Side-chain replacements in a nanobody designed against a Rap1a immunity protein domain

The target is a Rap1a immunity protein domain-containing protein from Bradyrhizobium sp. STM 3843.

Target sequence: MSARTFLDNYDKYGVPMQDFYEKMLGANENGMSWANAAIEVEGGVKLYCMPDSLALAPQQNVQILRQYVTDHPEHAKRPFGLVLLSALRETFPCPAGKRP

Starting nanobody, numbered sequentially: QVQLQESGGGLVQPGGSLRLSCAASGLTFRVFLMGWFRQAPGKEREFVAMISWDGGSTDYADSVKGRFTISRDNGKNTVYLQMDSLKPEDTAVYYCAALALPRRSGLRDSQVFSWGQGTQVTVSS

In silico complex, binder last:
Amino acid sequence: MSARTFLDNYDKYGVPMQDFYEKMLGANENGMSWANAAIEVEGGVKLYCMPDSLALAPQQNVQILRQYVTDHPEHAKRPFGLVLLSALRETFPCPAGKRP
Amino acid sequence: QVQLQESGGGLVQPGGSLRLSCAASGLTFRVFLMGWFRQAPGKEREFVAMISWDGGSTDYADSVKGRFTISRDNGKNTVYLQMDSLKPEDTAVYYCAALALPRRSGLRDSQVFSWGQGTQVTVSS
């Protein structure tokens, strides 16, 4: 499912379907957050730098995805999970001293 | 790097008005709720006001309801706090904040992603 298809479906179907899409996106973000933490524990460079105490609400994940697709329409046909990762990297960039 | 810069603070008499501004840079402004907090000398920082990313929802501390109005201009990446009917107890350093929604809480429990530098507001006769 592309990021465009995800957002189009999210906007089209109303509250019950929106809850399902929010949970799907939230599960993707949660998996990415654990992968990001594992990378850091193993001495690697984090893919994005969100404060450790923060957990994004599902609606905020959707807003992050939407804003990225608006700003980068050439990426809209990529898989929504990949686009979400790119959006998180732009929204929560790591300090320059922590990048390879 | 995320930066929030407040302006518009100053000295004002009781009953007066001030308008605070907060300009955001290095931040994807439209994805954050924005808020204002304040800290008086010797006290803990307290919540003042917040506004959703589209401006459709606002919330205020009870102590400022009806006197303060939060707004945002997403075209200018700026959030505002209009402060009317100012009282001496409003004297504090006012901080702009970019907020994330907490998993299980309403707007007041949103966690702060980034803080501004602060601007002094002094209400004195």

All structures, and every gain, loss or lack of change in binding, are computed rather than measured.

1. The replacement is A to V at position 100 in CDR3, where alanine rests against target L54. Predicted binding is stronger, and the variant becomes the incumbent. Valine keeps L54 and also reaches target L56 and Q60, probably filling nonpolar space that alanine leaves empty.

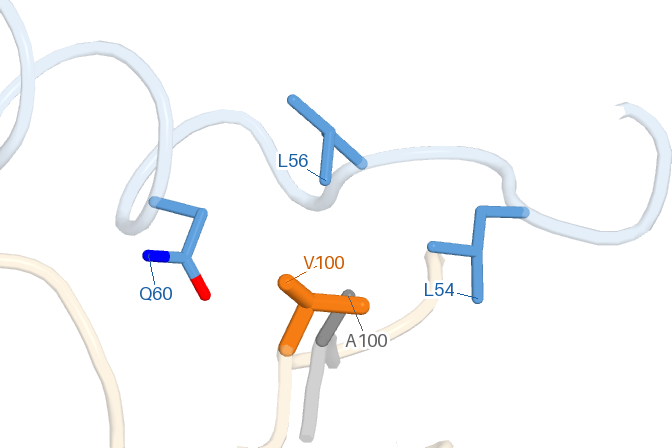
A to V at position 100 beside target L54, L56 and Q60, with the old side chain gray, the new one orange and target residues blue. These views use one predicted model apiece and draw its polar contacts as dashes; some don't hold up in repeat predictions, and the text doesn't count them.

2. This variant combines F to Y at position 32, L to Y at 99, V to I at 100 and R to V at 103. On the target, F32 contacts T91 and F92, L99 grazes Q60, V100 meets L54, L56 and Q60, and R103 pairs backbones with A55. It is predicted to bind far worse and is discarded. No reliable binding geometry emerges, and no single replacement can be blamed.

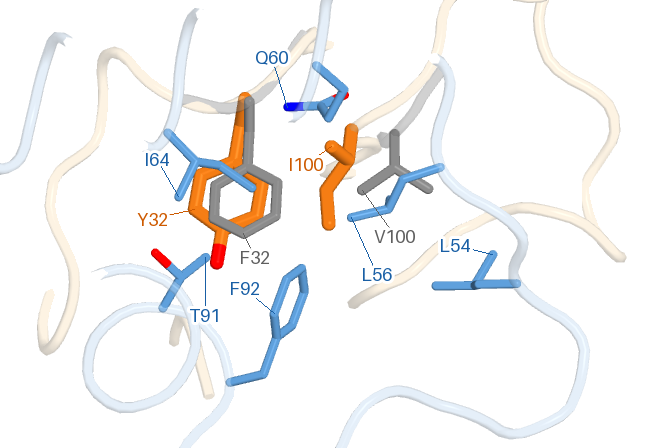
Replacements at positions 100 and 32, overlaid on the incumbent's pose, with target L54, L56, Q60, T91 and F92.

3. CDR3 receives F to Y at position 113, whose ring lies against target P51, L54 and F92. The variant is expected to be a much stronger binder and takes over as incumbent. Tyrosine retains P51 and F92, and its hydroxyl shows no hydrogen bond to the target, so the contacts do not explain the gain.

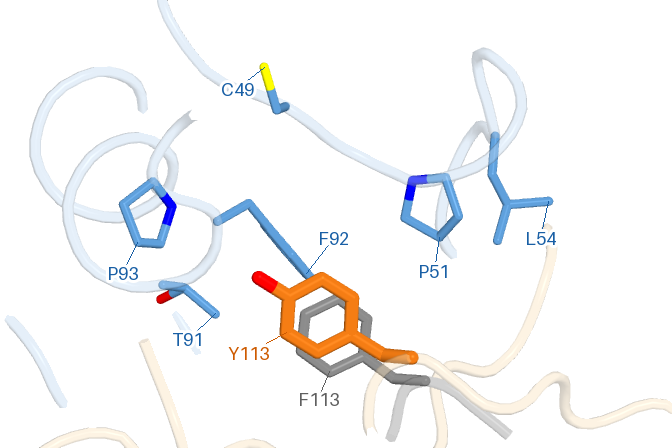
F to Y at position 113 near target P51, L54 and F92.

4. The replacements are T to K at position 28 in CDR1 and S to A at 110 in CDR3. T28 touches target E90 and T91, while S110 has no lasting contact. By the model, this variant is more likely to bind, and both replacements are kept. K28 forms salt bridges with target D71 and E90, and A110 stays off the interface. Charge pairing is the plausible cause, although lysine is not tested alone.

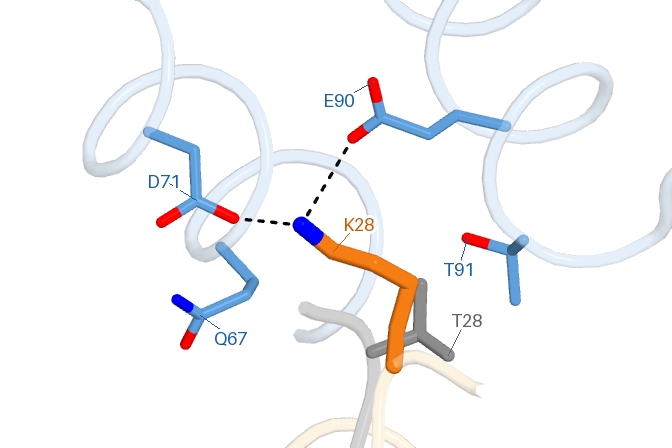
T to K at position 28 near target D71, E90 and T91.

5. Aromatic residues change, with F to L at position 32 in CDR1 and W to H at 53 in CDR2. F32 lies on target T91 and F92, and W53 spans target Q59, Q60 and Q63. Predicted binding is much weaker, so the incumbent stands. L32 keeps only F92, H53 keeps only Q63, and binder R30 loses its backbone hydrogen bond to Q63. The smaller side chains probably cover these helices less well, but their effects cannot be separated.

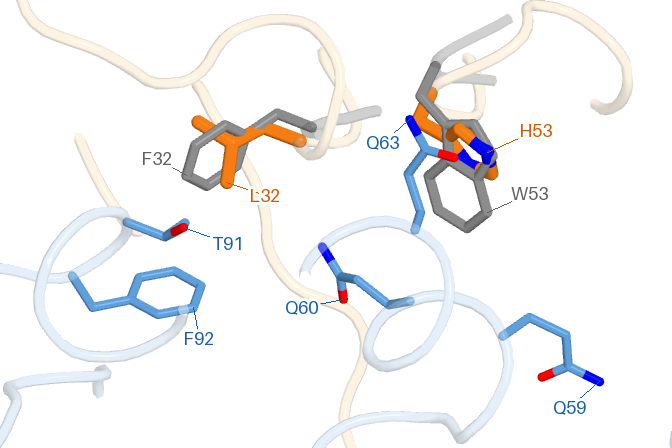
Replacements at positions 53 and 32 with target Q59, Q60, Q63, T91 and F92.

6. This variant carries W to Y at position 53 and V to H at 100. W53 covers target Q59, Q60 and Q63, and V100 now sits against target L56 and F92. It is far less likely to bind, by the model, and is dropped. The complex has no dependable predicted arrangement. A bulky, polar histidine may suit valine's nonpolar surroundings poorly, though losing tryptophan could also contribute.

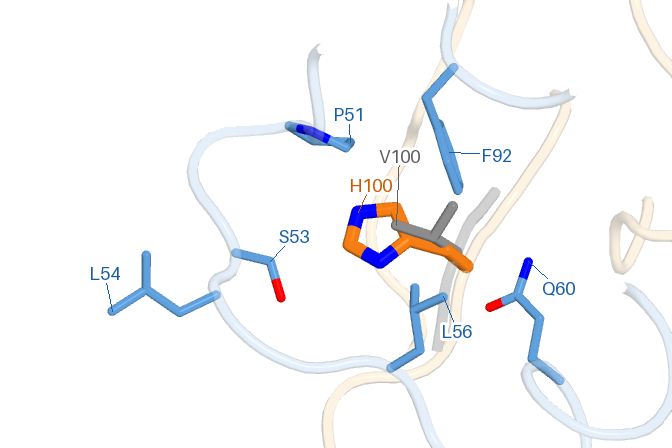
V to H at position 100 among target P51, L54, L56 and F92.

7. The replacement is P to N at position 102 in CDR3, where proline leans on target L54. The variant is predicted to bind worse and is not retained. Asparagine only brushes target A55 and A57, and binder R103 loses a hydrogen bond to the target's G26 backbone. In this version of the loop, proline may help position its neighbor.

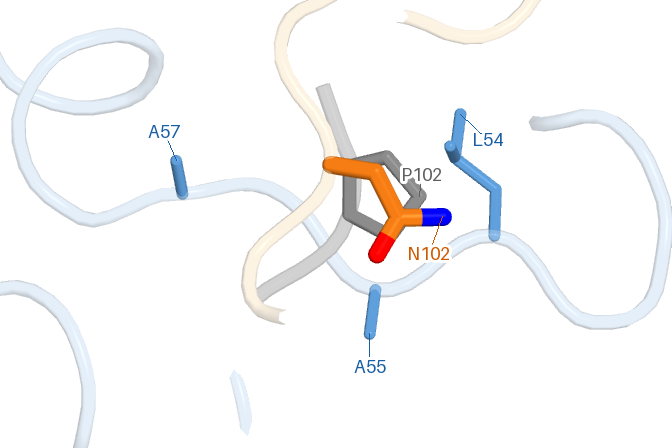
P to N at position 102 beside target L54, A55 and A57.

8. CDR3 receives L to S at position 101. Leucine lies against target A57, and its backbone hydrogen-bonds to A57 and Q60. The result is expected to be a weaker binder, and leucine stays. Serine preserves those hydrogen bonds but gives up the packing, while binder P102 loses target L54 and binder R103 loses target G26. The nonpolar side chain apparently helps seat the loop.

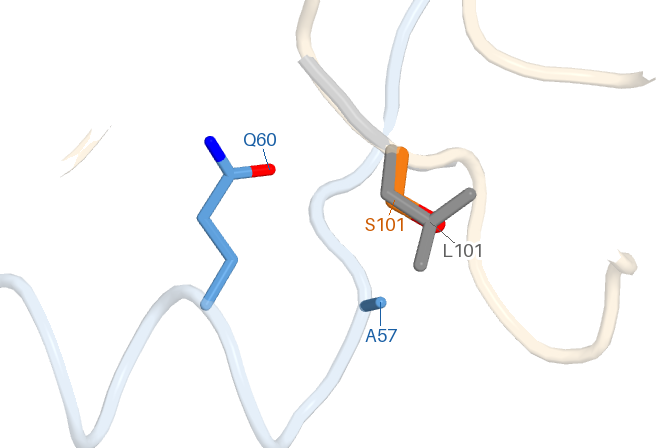
L to S at position 101 beside target A57 and Q60.

9. The replacement is V to Q at position 100, where valine contacts target L56 and F92. Predicted binding is far weaker, and the incumbent remains. Glutamine touches target P51 and L56 but leaves F92. Its amide finds no hydrogen-bond partner on the target, which is probably costly among nonpolar residues.

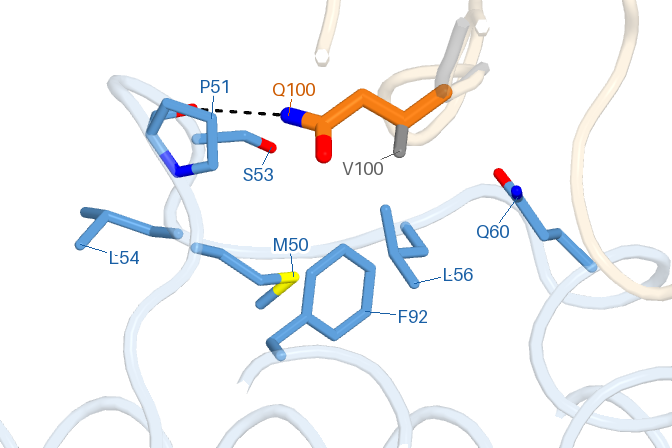
V to Q at position 100 among target P51, L56 and F92.

10. CDR3 receives V to I at position 100, R to F at 103, V to S at 112 and Y to F at 113. On the target, V100 meets L56 and F92, R103 rests on A55 and hydrogen-bonds to the G26 and A55 backbones, V112 grazes P51, and Y113 contacts P51 and F92. The variant is predicted to bind much worse and is set aside. I100 adds P51 and Q60, F103 trades G26 for P58, S112 drifts clear, and F113 keeps tyrosine's partners. Undoing the gain of variant 3 probably accounts for some of the decline.

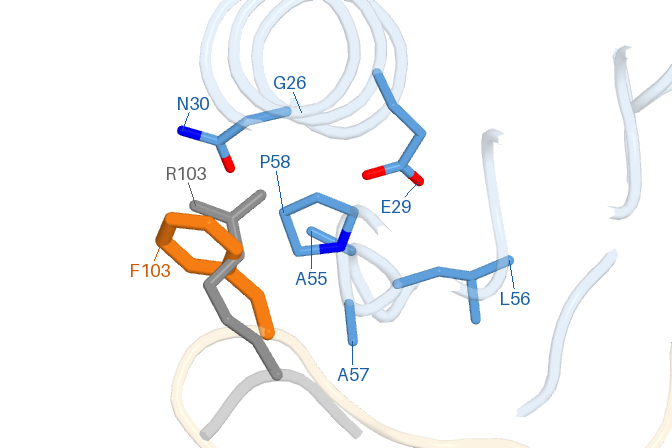
R to F at position 103 near target G26, A55 and P58.

11. This variant combines L to A at position 99, P to N at 102, R to F at 103 and R to G at 104. On the target, L99 skims Q60, P102 touches L54, R103 engages G26 and A55, and R104 has no stable partner. Predicted binding is stronger, and the whole set enters the incumbent. F103 lies along target A55, L56, A57 and P58, while A99, N102 and G104 make little or no contact. Binder W53 gains a hydrogen bond to target Q63, and binder Q111 gains one to the target's S53 backbone. The ring plausibly suits this nonpolar stretch, but context matters: N102 alone is unfavorable, and F103 also appears in variant 10.

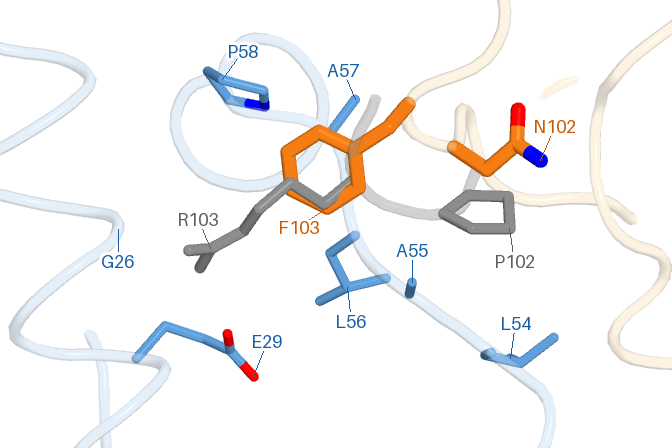
Replacements at positions 103 and 102 with target G26 and L54 through P58.

12. The replacement is Y to F at position 113, where tyrosine now contacts target P51, L54 and F92. By the model, the variant is less likely to bind, so tyrosine is kept. Phenylalanine holds P51 and L54 but loses F92. The preference agrees with variant 3, although phenylalanine reaches F92 in earlier designs, so that loss is an incomplete explanation.

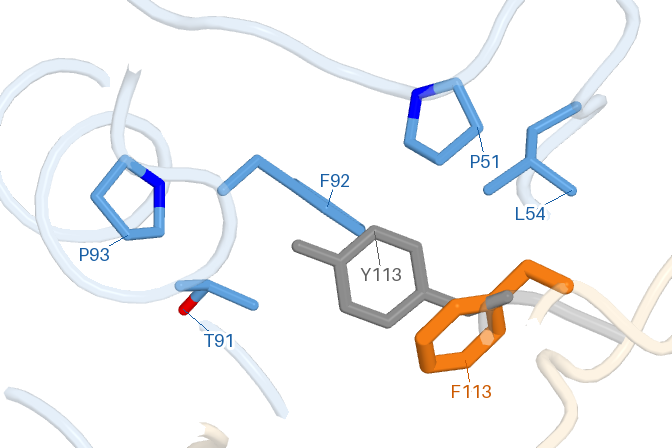
Y to F at position 113 near target P51, L54 and F92.

13. The same tyrosine, against target P51, L54 and F92, undergoes Y to L at position 113. This variant is expected to be a weaker binder and is not adopted. Leucine keeps P51 and F92 but misses L54, and binder F32 loses target T91 and F92. Nonpolar character alone seems insufficient here.

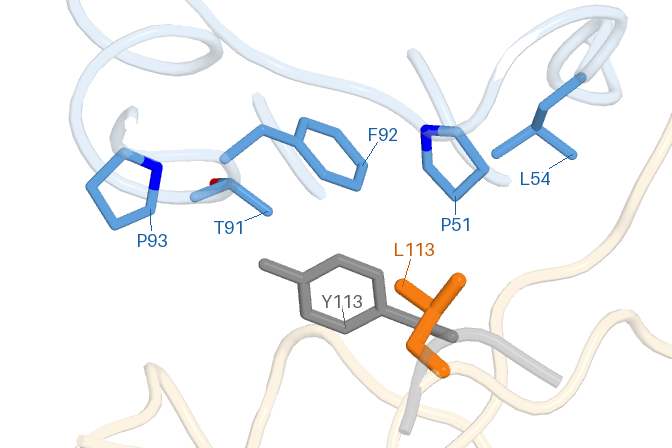
Y to L at position 113 near target P51, L54, T91 and F92.

14. The replacements are K to D at position 28, F to L at 32, N to A at 102 and Y to K at 113. On the target, K28 pairs with D71 and E90, F32 contacts T91 and F92, N102 brushes A55 and A57, and Y113 covers P51, L54 and F92. Predicted binding is much weaker, and the variant is discarded. No trustworthy placement is found. Aspartate facing acidic residues and lysine facing nonpolar ones are both plausible causes.

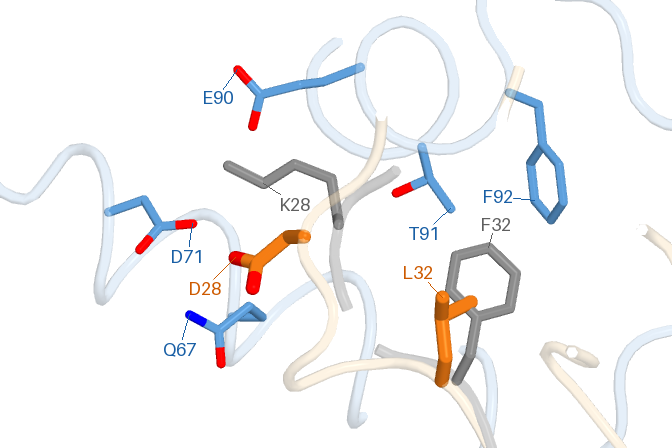
Replacements at positions 28 and 32, overlaid on the incumbent's pose, with target D71, E90, T91 and F92.

15. CDR1 receives F to I at position 32, whose ring rests on target T91 and F92. The variant is predicted to bind far worse, leaving the incumbent in place. Isoleucine makes no persistent target contact, binder W53 loses its hydrogen bond to target Q63, and binder F103 loses target L56 and A57. The shorter, branched side chain probably cannot match the ring's reach.

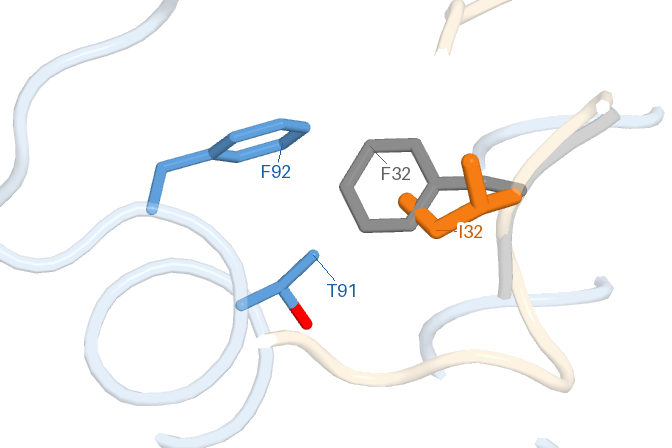
F to I at position 32 beside target T91 and F92.

16. CDR1 receives R to L at position 30 and V to Y at 31. R30 lies on target Q67 and V31 on target I64 and Q67, with their backbones hydrogen-bonded to target Q63 and Q60, respectively. Predicted binding is weaker, and neither replacement is kept. Those contacts survive, and Y31 adds packing on target Y68 and T91 and hydrogen bonds to D71 and the Y68 backbone. However, binder K28 loses its salt bridge to D71, and binder W53 shifts its hydrogen bond from Q63 to Q60. Tyrosine may compete with lysine for D71, though removing arginine could also matter.

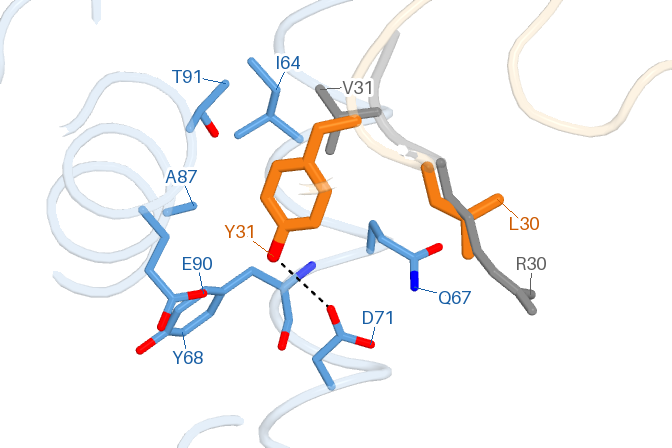
Replacements at positions 31 and 30 with target I64, Q67, Y68, D71 and T91.

Variant 11 is the best design overall and is predicted to bind much better than the starting nanobody, with a confidently modelled interface. It carries K28, A99, V100, N102, F103, G104, A110 and Y113.

Final sequence: QVQLQESGGGLVQPGGSLRLSCAASGLKFRVFLMGWFRQAPGKEREFVAMISWDGGSTDYADSVKGRFTISRDNGKNTVYLQMDSLKPEDTAVYYCAAAVLNFGSGLRDAQVYSWGQGTQVTVSS

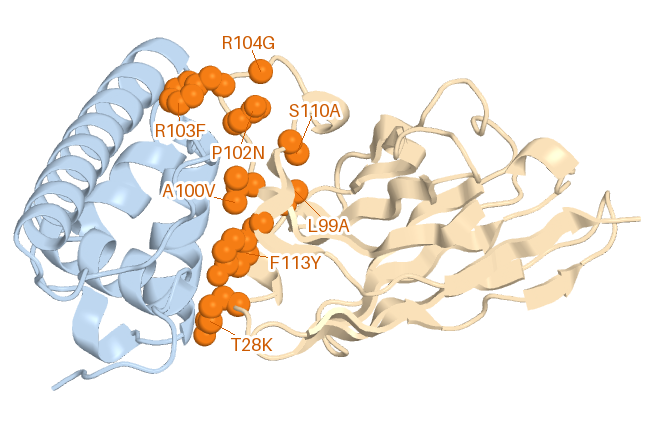
The final complex, with the target pale blue, the binder pale orange and side chains that differ from the start as orange spheres.

For this target, the predictions favor nonpolar and aromatic coverage of the P51 to P58 stretch and the patch around T91 and F92. The clearest binder preferences are phenylalanine at 32, compact valine at 100, leucine at 101 and tyrosine at 113. Support from combined replacements extends to lysine at 28 facing target D71 and E90, tryptophan at 53 across target Q59, Q60 and Q63, and phenylalanine at 103 together with its accompanying loop changes. Backbone hydrogen bonds from binder positions 30, 31 and 101 and contacts from binder Q111 complete the interface. The predictions disfavor polar replacements at 100 or 101, loss of the ring at 32 or 113, and, less certainly, added contacts that disturb the K28 salt bridges.